Designing a nanobody against a Planctomycetota IPT/TIG domain

A phenylalanine sits between a loop's polar residues and prolines, beside a stretch of beta strands. This is the binding site on our target, an IPT/TIG domain-containing protein from a Planctomycetota bacterium. The structures and binding effects below all come from computation, with no experimental measurement behind them.

Target sequence: MMARAGIGGISVEPNPAAEGGTVTVTGPPDSHVYVGHGGKTTRVKLGRDGKAKVAVPGKGGQEFTVTDGNFPKPKSVVVEIVATGRAPRIKLRGAI

Starting nanobody: QVQLVESGGGLVQAGGSLRLSCAASGFTITPIFTHWYRQAPGKEREWVAAIFSNGSLIHYADSVKGRFTISRDNAKNTVYLQMNSLKPEDTAVYYCNVEAYTRYTPEEDYWGQGTQVTVSS

Backbone model:
């Protein structure tokens, strides 16, 4: 089945993602997305199939963001990174 | 929980400058974008500018390009809007808005209370 992101949407799998691994970003064919981690942002082109493989930036316990950068209402996905060889963990942020 | 507090508004003569601040407080959030919006009396709210969480991916409404600069100081959890060459039509309440992820609401908008900017001719 050919996956196509919904209207104005993008998706990233797997999420959570393994440190040192890759994720597949899916979105509009031939479009671009931006991968943000730390102080760096990388522009990534999606293929004709609407997909690109992206190396996981950073270490387990951190996260990164993929956004289409379509202002004023960008669509974004936050991807949590887990340590290699471990079951994915869900981190609770900002809750008390 | 996140609180957003705008400051730096005031009365200024046309051609003058103001710097607005949007300070975030509370527990850790994962901001994606911070936006500035404005609303003049009797008008609909207008988007002004946005900045990505790491300080990159900056975009402006056409009406403010070249006059306004959005920036971010992550050490202070604060986003700024430097407003130069102000015009009477910039008069509005300015709001900051943060798109963020939380465990309870994966996509959620947070809004400040607003700060008044009045530009006299």
């Amino acid at each position: 089945m050919m996956a196509r992101a919904g209207i104005g949407g993008i998706s990233v799998e797997p999420n959570p993602a393994a440190e040192g691994g890759t994720v597949t970003v899916t979105g509009p064919p031939d479009s671009h997305v931006y991968v943000g981690h730390g102080g760096k942002t990388t522009r990534v082109k999606l293929g004709r199939d609407g997909k690109a493989k992206v190396a996981v930036p950073g270490k387990g316990g951190q996260e990164f963001t993929v956004t289409d950068g379509n202002f004023p209402k960008p669509k974004s996905v936050v991807v949590e990174i887990v340590a290699t060889g471990r079951a994915p963990r869900i981190k609770l942020r900002g809750a008390i | 929980q996140v609180q957003l507090v705008e400051s730096g508004g005031g009365l200024v003569q046309a051609g003058g400058s103001l710097r607005l601040s949007c300070a975030a407080s509370g527990f850790t959030i994962t901001p994606i974008f911070t936006h500035w919006y404005r609303q003049a009396p009797g008008k609909e709210r207008e988007w002004v500018a946005a900045i990505f969480s790491n300080g990159s991916l900056i975009h402006y409404a056409d009406s403010v390009k070249g006059r306004f600069t959005i920036s971010r100081d992550n050490a202070k959890n604060t986003v700024y809007l430097q407003m130069n060459s102000l015009k009477p039509e910039d008069t509005a309440v300015y709001y900051c808005n943060v798109e963020a992820y939380t465990r309870y609401t994966p996509e959620e908008d947070y809004w400040g209370q607003g700060t008044q900017v009045t530009v006299s001719s």

Numbering is sequential along each chain, not by an antibody scheme. Every substitution is in the nanobody, and each variant is compared with the parent, the best design so far. At the start, the binder's Phe33, Trp47, Ala50 and His59 surround that phenylalanine, the target's Phe71.

1. Problem: What happens with Phe27Met in CDR1 and Phe52Leu in CDR2? Solution: The pair is predicted to weaken binding greatly. Phe27 has no lasting target contact, while Phe52 lies against the target's Gly36, Thr65 and Thr67. The variant cannot be placed reliably, and either substitution could be responsible.

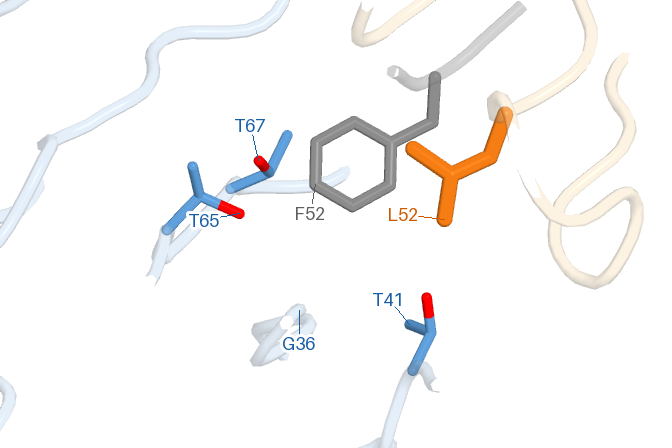
Phe52Leu near target Gly36, Thr65 and Thr67, with the old side chain gray, the new one orange and target residues blue. Here and below, any dashes link polar atoms that lie close in one sampled model; the discussion ignores those that don't recur across predictions.

2. Problem: How does Phe52Met fare alone? Solution: It is predicted to strengthen binding greatly, and becomes the parent. Met52 keeps the target's Gly36 and Thr65 but leaves Thr67. As the binder shifts, its Asn54 trades hydrogen bonds to target Lys40 and Thr41 for bonds to the backbone of His37 and Gly38. A flexible, unbranched side chain may let CDR2 settle better against this strand.

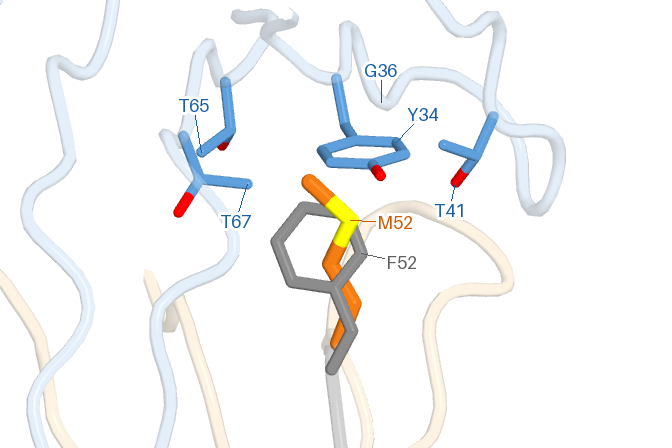
Phe52Met beside target Gly36, Thr65 and Thr67.

3. Problem: What follows from Thr30Lys and Ile32Lys in CDR1, with Tyr101Phe in CDR3? Solution: Predicted binding weakens sharply, leaving no dependable pose. All three original residues touch the target's Val78, and Ile32 also meets Ser76. Two positive charges may be costly to bury beside a valine.

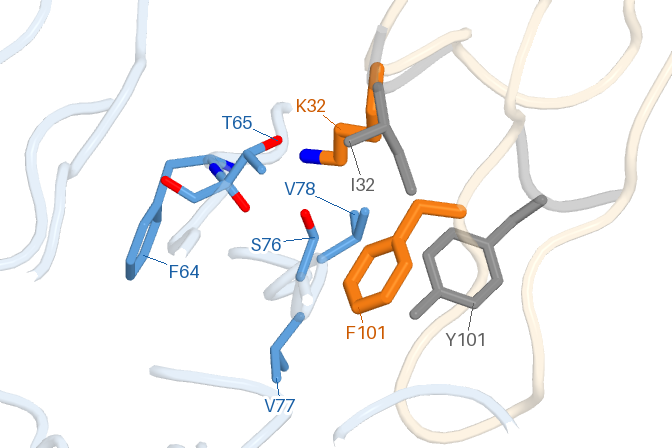
Tyr101Phe and Ile32Lys, overlaid on the parent's pose, near target Ser76 and Val78.

4. Problem: What do Thr30Ile and His35Leu in CDR1 do alongside His59Trp in CDR2? Solution: They are predicted to weaken binding greatly. In the parent, Thr30 meets the target's Val78, His35 grazes Pro72 and Pro74, and His59 rests on Phe71. Tryptophan might crowd Phe71, but without a reliable pose the cause stays open.

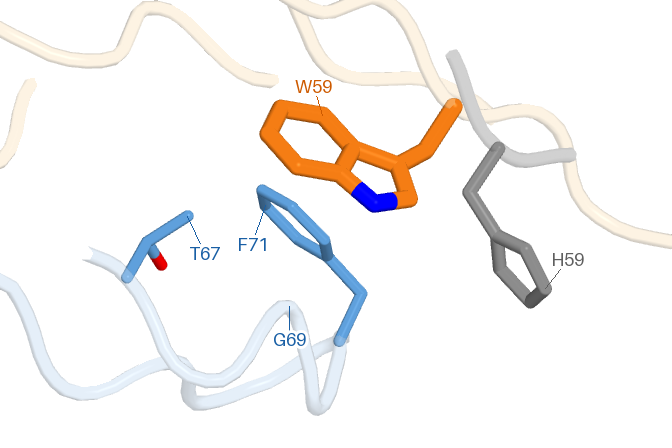
His59Trp near target Thr67, Gly69 and Phe71.

5. Problem: How do Gly55Ser in CDR2 and Tyr101Trp in CDR3 affect binding? Solution: A large weakening is predicted. Where Gly55 only brushes the target, Ser55 hydrogen-bonds to its Thr41, and Trp101 adds target Ser76 to Val78. However, the binder moves: Met52 leaves target Gly36, and Asn54 loses its backbone bond to target His37. The new contacts apparently fail to repay those losses.

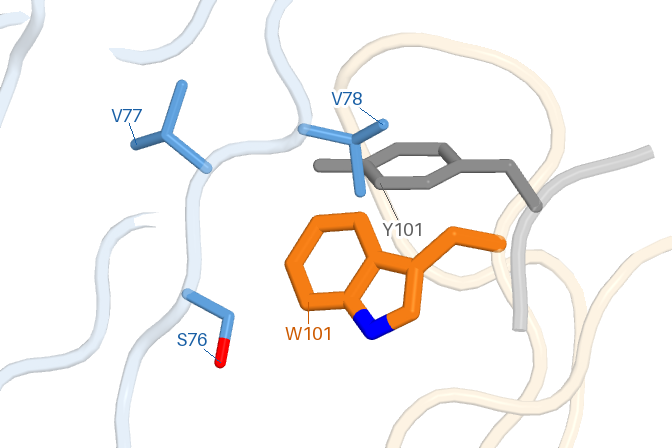
Tyr101Trp beside target Ser76, Val77 and Val78.

6. Problem: What comes of His35Met in CDR1 with Ala50Gln in CDR2? Solution: Binding is predicted to weaken greatly. Met35 makes no lasting contact. Gln50 keeps the target's Phe71, reaches Pro74 and bonds to the Asn70 backbone, but the binder shifts and its Phe33 comes off Phe71. The longer side chain may displace its neighbours.

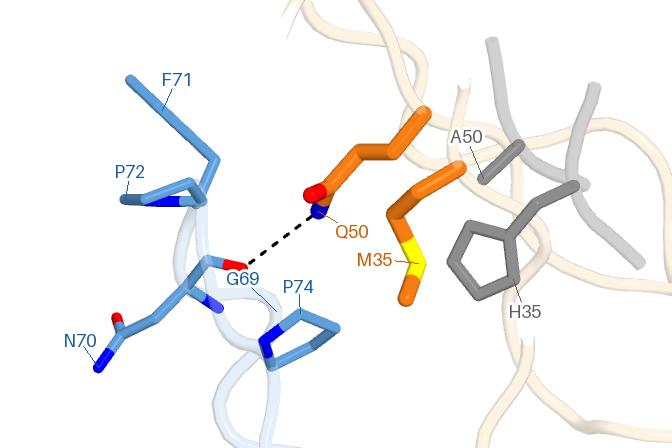
Ala50Gln and His35Met near target Asn70, Phe71 and Pro74.

7. Problem: How does CDR2 respond to Ala50Phe and Gly55Asp? Solution: The pair is predicted to weaken binding severely, and no trustworthy pose emerges. Ala50 touches the target's Phe71, and Gly55 skims the turn around target Gly39. Either spot may lack room for a larger residue.

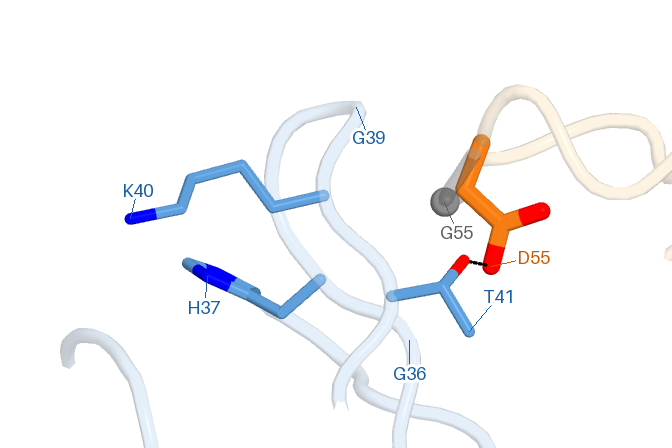
Gly55Asp near target His37, Gly39 and Thr41.

8. Problem: What about Phe33Glu in CDR1 with Gly55Ser in CDR2? Solution: Predicted binding weakens greatly, with no reliable placement. Phe33 covers the target's Thr67, Phe71 and Pro74, a largely nonpolar patch that probably suits a carboxylate poorly. The serine may also contribute.

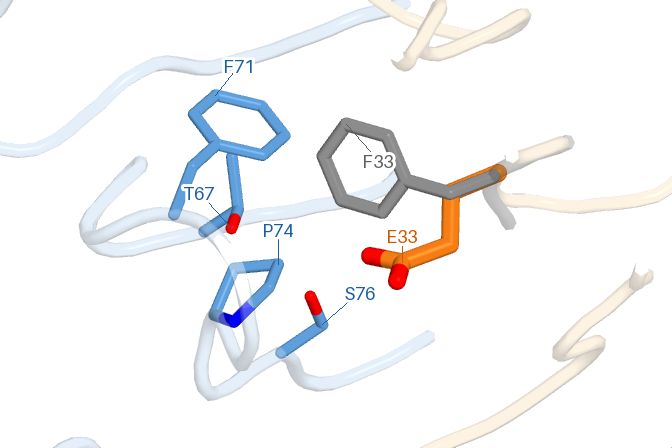
Phe33Glu, overlaid on the parent's pose, near target Thr67, Phe71 and Pro74.

9. Problem: What happens when Thr30Ile, Gly55Phe and Tyr101Phe alter all three CDRs? Solution: The combination is predicted to weaken binding greatly. Ile30 leaves the target's Val78 and only grazes Glu63, while Phe101 covers Ser76 and Val78. Phe55 spreads over target Gly36, His37, Gly39 and Thr65, but Asn54 loses its backbone bond to His37, as it does in variant 5. This suggests that a side chain at 55 disturbs the loop's fit.

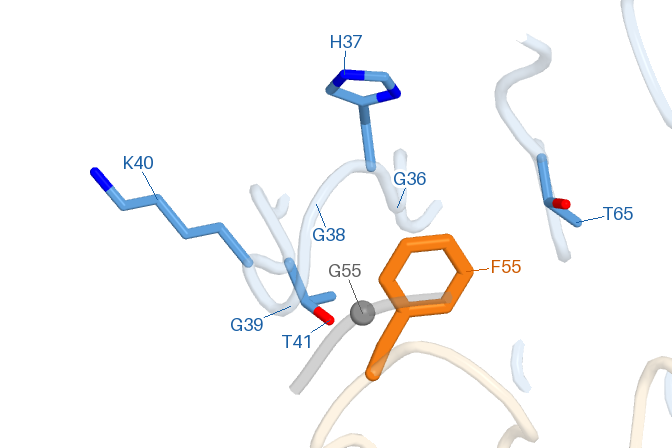
Gly55Phe beside target Gly36, His37, Gly39 and Thr65.

10. Problem: What does Thr30Ile in CDR1 do with Thr102Asn in CDR3? Solution: This variant is predicted to strengthen binding, and becomes the parent. Ile30 keeps the target's Val78 and adds Glu63 and Arg93, whereas neither residue at 102 holds a contact. Extra nonpolar surface is a plausible cause, though it is not isolated. The setbacks in variants 4 and 9 may therefore come from the isoleucine's companions.

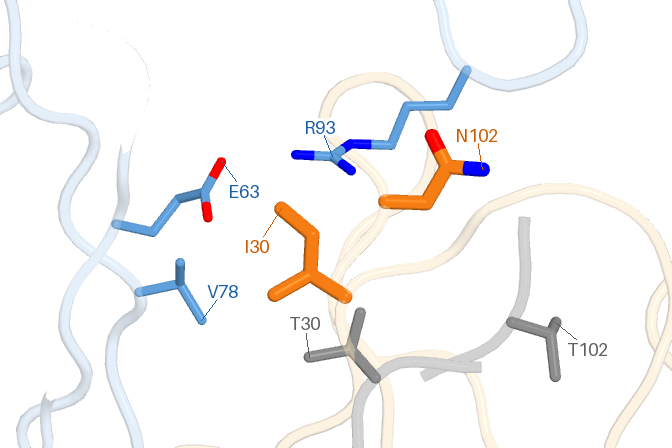
Thr30Ile and Thr102Asn, with target Glu63, Val78 and Arg93.

11. Problem: How do Ile30Thr, Leu57Ile and Glu99Asn, one per CDR, compare? Solution: They are predicted to weaken binding sharply, and the pose becomes uncertain. Besides undoing Ile30, they replace Leu57, which lies on the target's Tyr34 and Phe71, and Glu99, which grazes Pro74. Isoleucine branches nearer the backbone than leucine and may fit those rings less well.

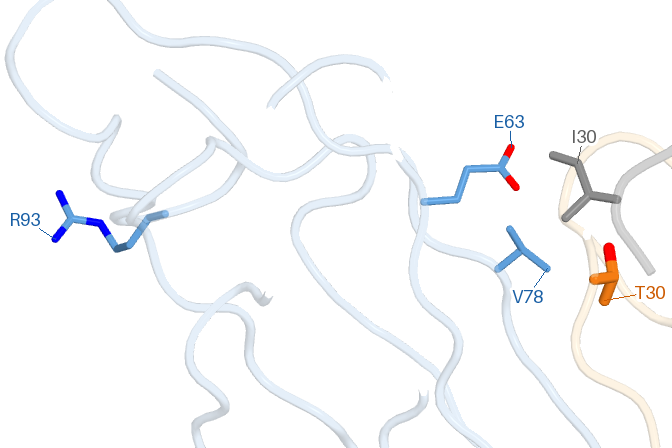
Ile30Thr near target Glu63, Val78 and Arg93.

12. Problem: What results from Ile58Thr in CDR2, with Glu99Gln and Tyr101Ala in CDR3? Solution: Binding is predicted to strengthen, and all three carry forward. Position 58 stays clear of the target, Gln99 still grazes its Pro74, and Ala101 keeps only a light touch on Val78. The gains lie elsewhere: binder Ile32, His35 and Arg103 now pack against target Thr65, Pro74 and Asn15, respectively. Removing a ring or a charge may allow closer seating, but no single substitution can take the credit.

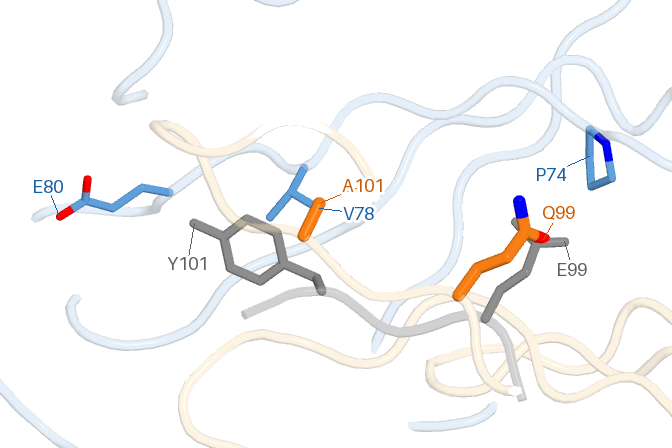
Tyr101Ala and Glu99Gln near target Pro74, Val78 and Glu80.

13. Problem: What does the hydroxyl added by Ala50Ser do in CDR2? Solution: It is predicted to weaken binding. Ser50 still meets the target's Phe71. Binder Gln99 gains a bond to the target's Pro74 backbone, while Ile32 loses target Thr65. A polar group probably suits this spot against the ring less well than a plain methyl.

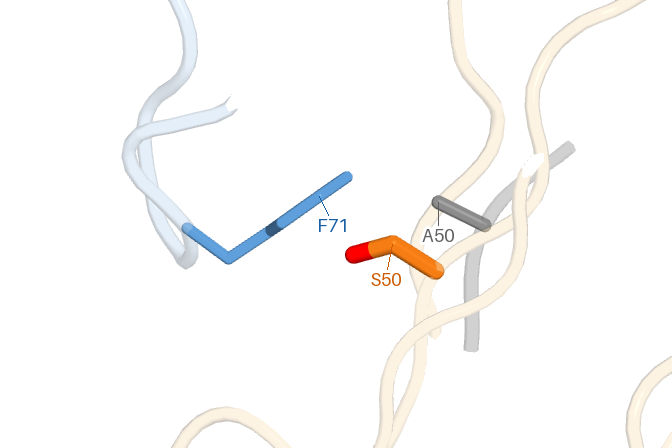
Ala50Ser beside target Phe71.

14. Problem: How do Thr34Ile and His35Met in CDR1 combine with Arg103Trp in CDR3? Solution: Predicted binding weakens. Position 34 stays out of contact, and Met35 adds the target's Phe71 to Pro74. Arg103 bonds to the target's Asn15 backbone and lies along Asn15, Pro16 and Glu80, whereas Trp103 packs and bonds only with Glu80. Binder Asn54 also loses its bonds to the target's Gly38 and Glu63 backbone. Losses at both sites may outweigh the gain.

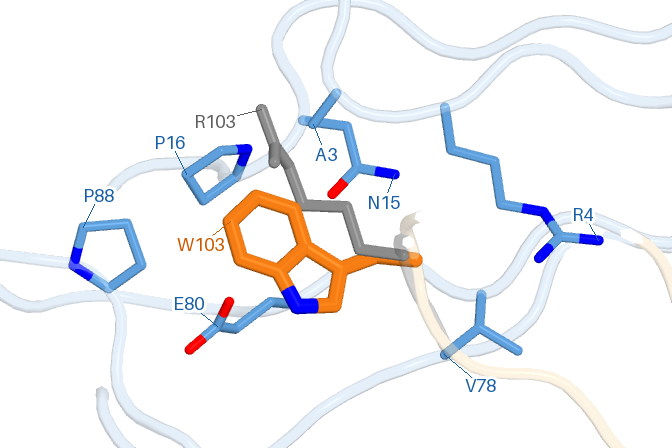
Arg103Trp near target Asn15, Pro16 and Glu80.

15. Problem: What is the effect of Ala50Pro in CDR2 with Ala101Leu in CDR3? Solution: A large weakening is predicted, without a credible pose. Proline could distort the binder's backbone beside the target's Phe71, and leucine restores bulk near target Val78. The two effects cannot be separated.

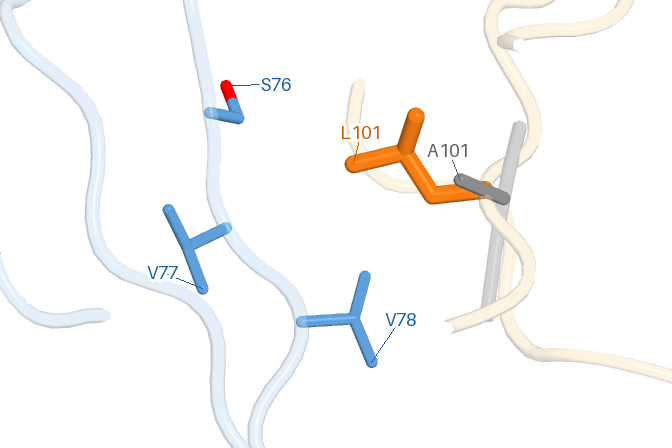
Ala101Leu, overlaid on the parent's pose, near target Ser76 and Val78.

16. Problem: What does Ser53Asp do in CDR2? Solution: It is predicted to weaken binding. Neither residue holds a target contact, but their neighbours change. Met52 leaves the target's Gly36, and Asn54 gives up target His37 for Gly39 and Thr41. The aspartate seems to act indirectly, by rearranging the loop.

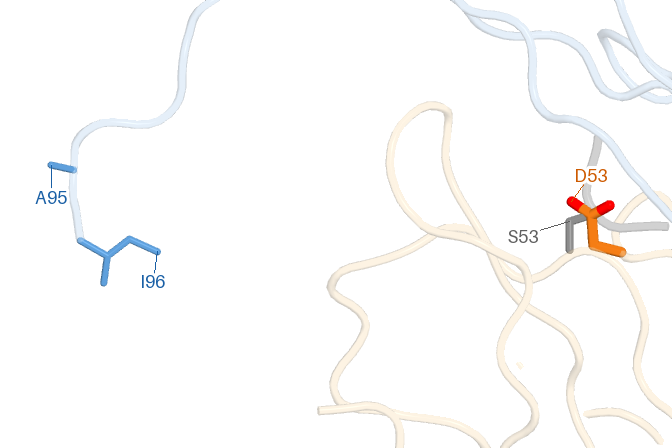
Ser53Asp, with target Ala95 and Ile96.

17. Problem: What follows from Ile30Val in CDR1 and Arg103Leu in CDR3? Solution: The pair is predicted to weaken binding. Val30 retains the target's Glu63 and Val78, though binder Ile32 slips off target Thr65. Leu103 keeps only target Glu80, losing Asn15 and Pro16. As in variant 14, arginine's reach and positive charge near the glutamate may be missed.

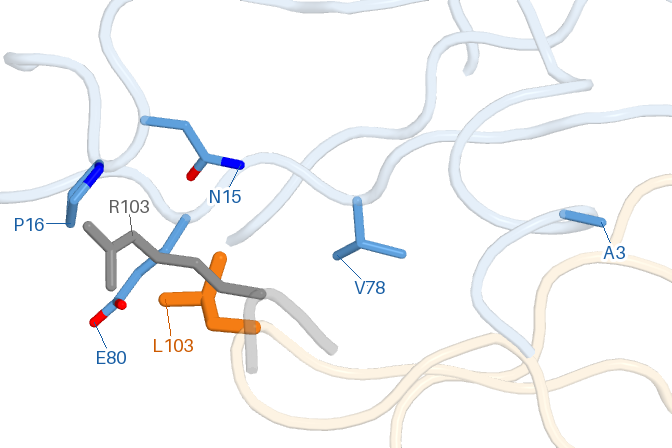
Arg103Leu near target Asn15, Pro16 and Glu80.

18. Problem: How do Leu57Val and His59Phe fare together in CDR2? Solution: They are predicted to weaken binding greatly, and the variant has no dependable pose. Both original residues touch the target's Phe71, and Leu57 also meets Tyr34 and bonds through its backbone to Thr41. Valine may fall short of the rings, or phenylalanine may fit differently from histidine.

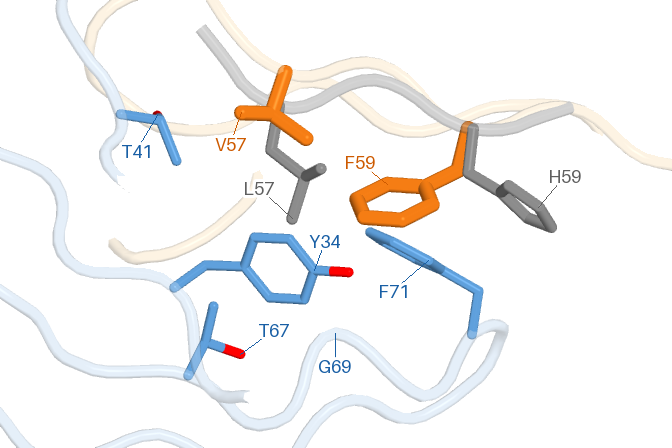
Leu57Val and His59Phe, overlaid on the parent's pose, near target Tyr34, Thr41 and Phe71.

The best design is variant 12, which carries Thr30Ile, Phe52Met, Ile58Thr, Glu99Gln, Tyr101Ala and Thr102Asn. It is predicted to bind far more strongly than the starting nanobody, with a confidently modelled interface.

Final nanobody: QVQLVESGGGLVQAGGSLRLSCAASGFTIIPIFTHWYRQAPGKEREWVAAIMSNGSLTHYADSVKGRFTISRDNAKNTVYLQMNSLKPEDTAVYYCNVQAANRYTPEEDYWGQGTQVTVSS

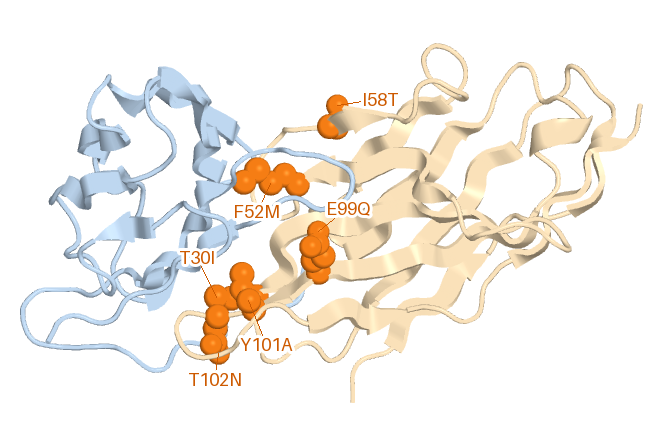
The final complex, with the target pale blue, the binder pale orange and side chains that differ from the start as orange spheres.

The predictions favor a binder that encloses the target's Phe71 and neighbouring prolines with Phe33, His35, Trp47, Leu57 and His59, leaving a small nonpolar alanine at 50. Along the target's strands, they favor flexible Met52 over Gly36, Thr65 and Thr67, and nonpolar Ile30 and Ile32 against Val78. Hydrogen bonds secure the edges: binder Asn54 to the target backbone at His37, Gly38 and Glu63, Ser56 to Thr41, Glu107 to Ser76, and the long, positive Arg103 to Asn15 beside Glu80. Ser53 and Gly55 appear best left alone, and 101 can be small.

The predictions disfavor serine at 50 and aspartate at 53. Less certainly, since these come only in combinations, they argue against charge at 32 or 33, bulk at 50 or 55, beta-branching at 57, and extra contacts that pull the binder's Asn54 away from the target's His37.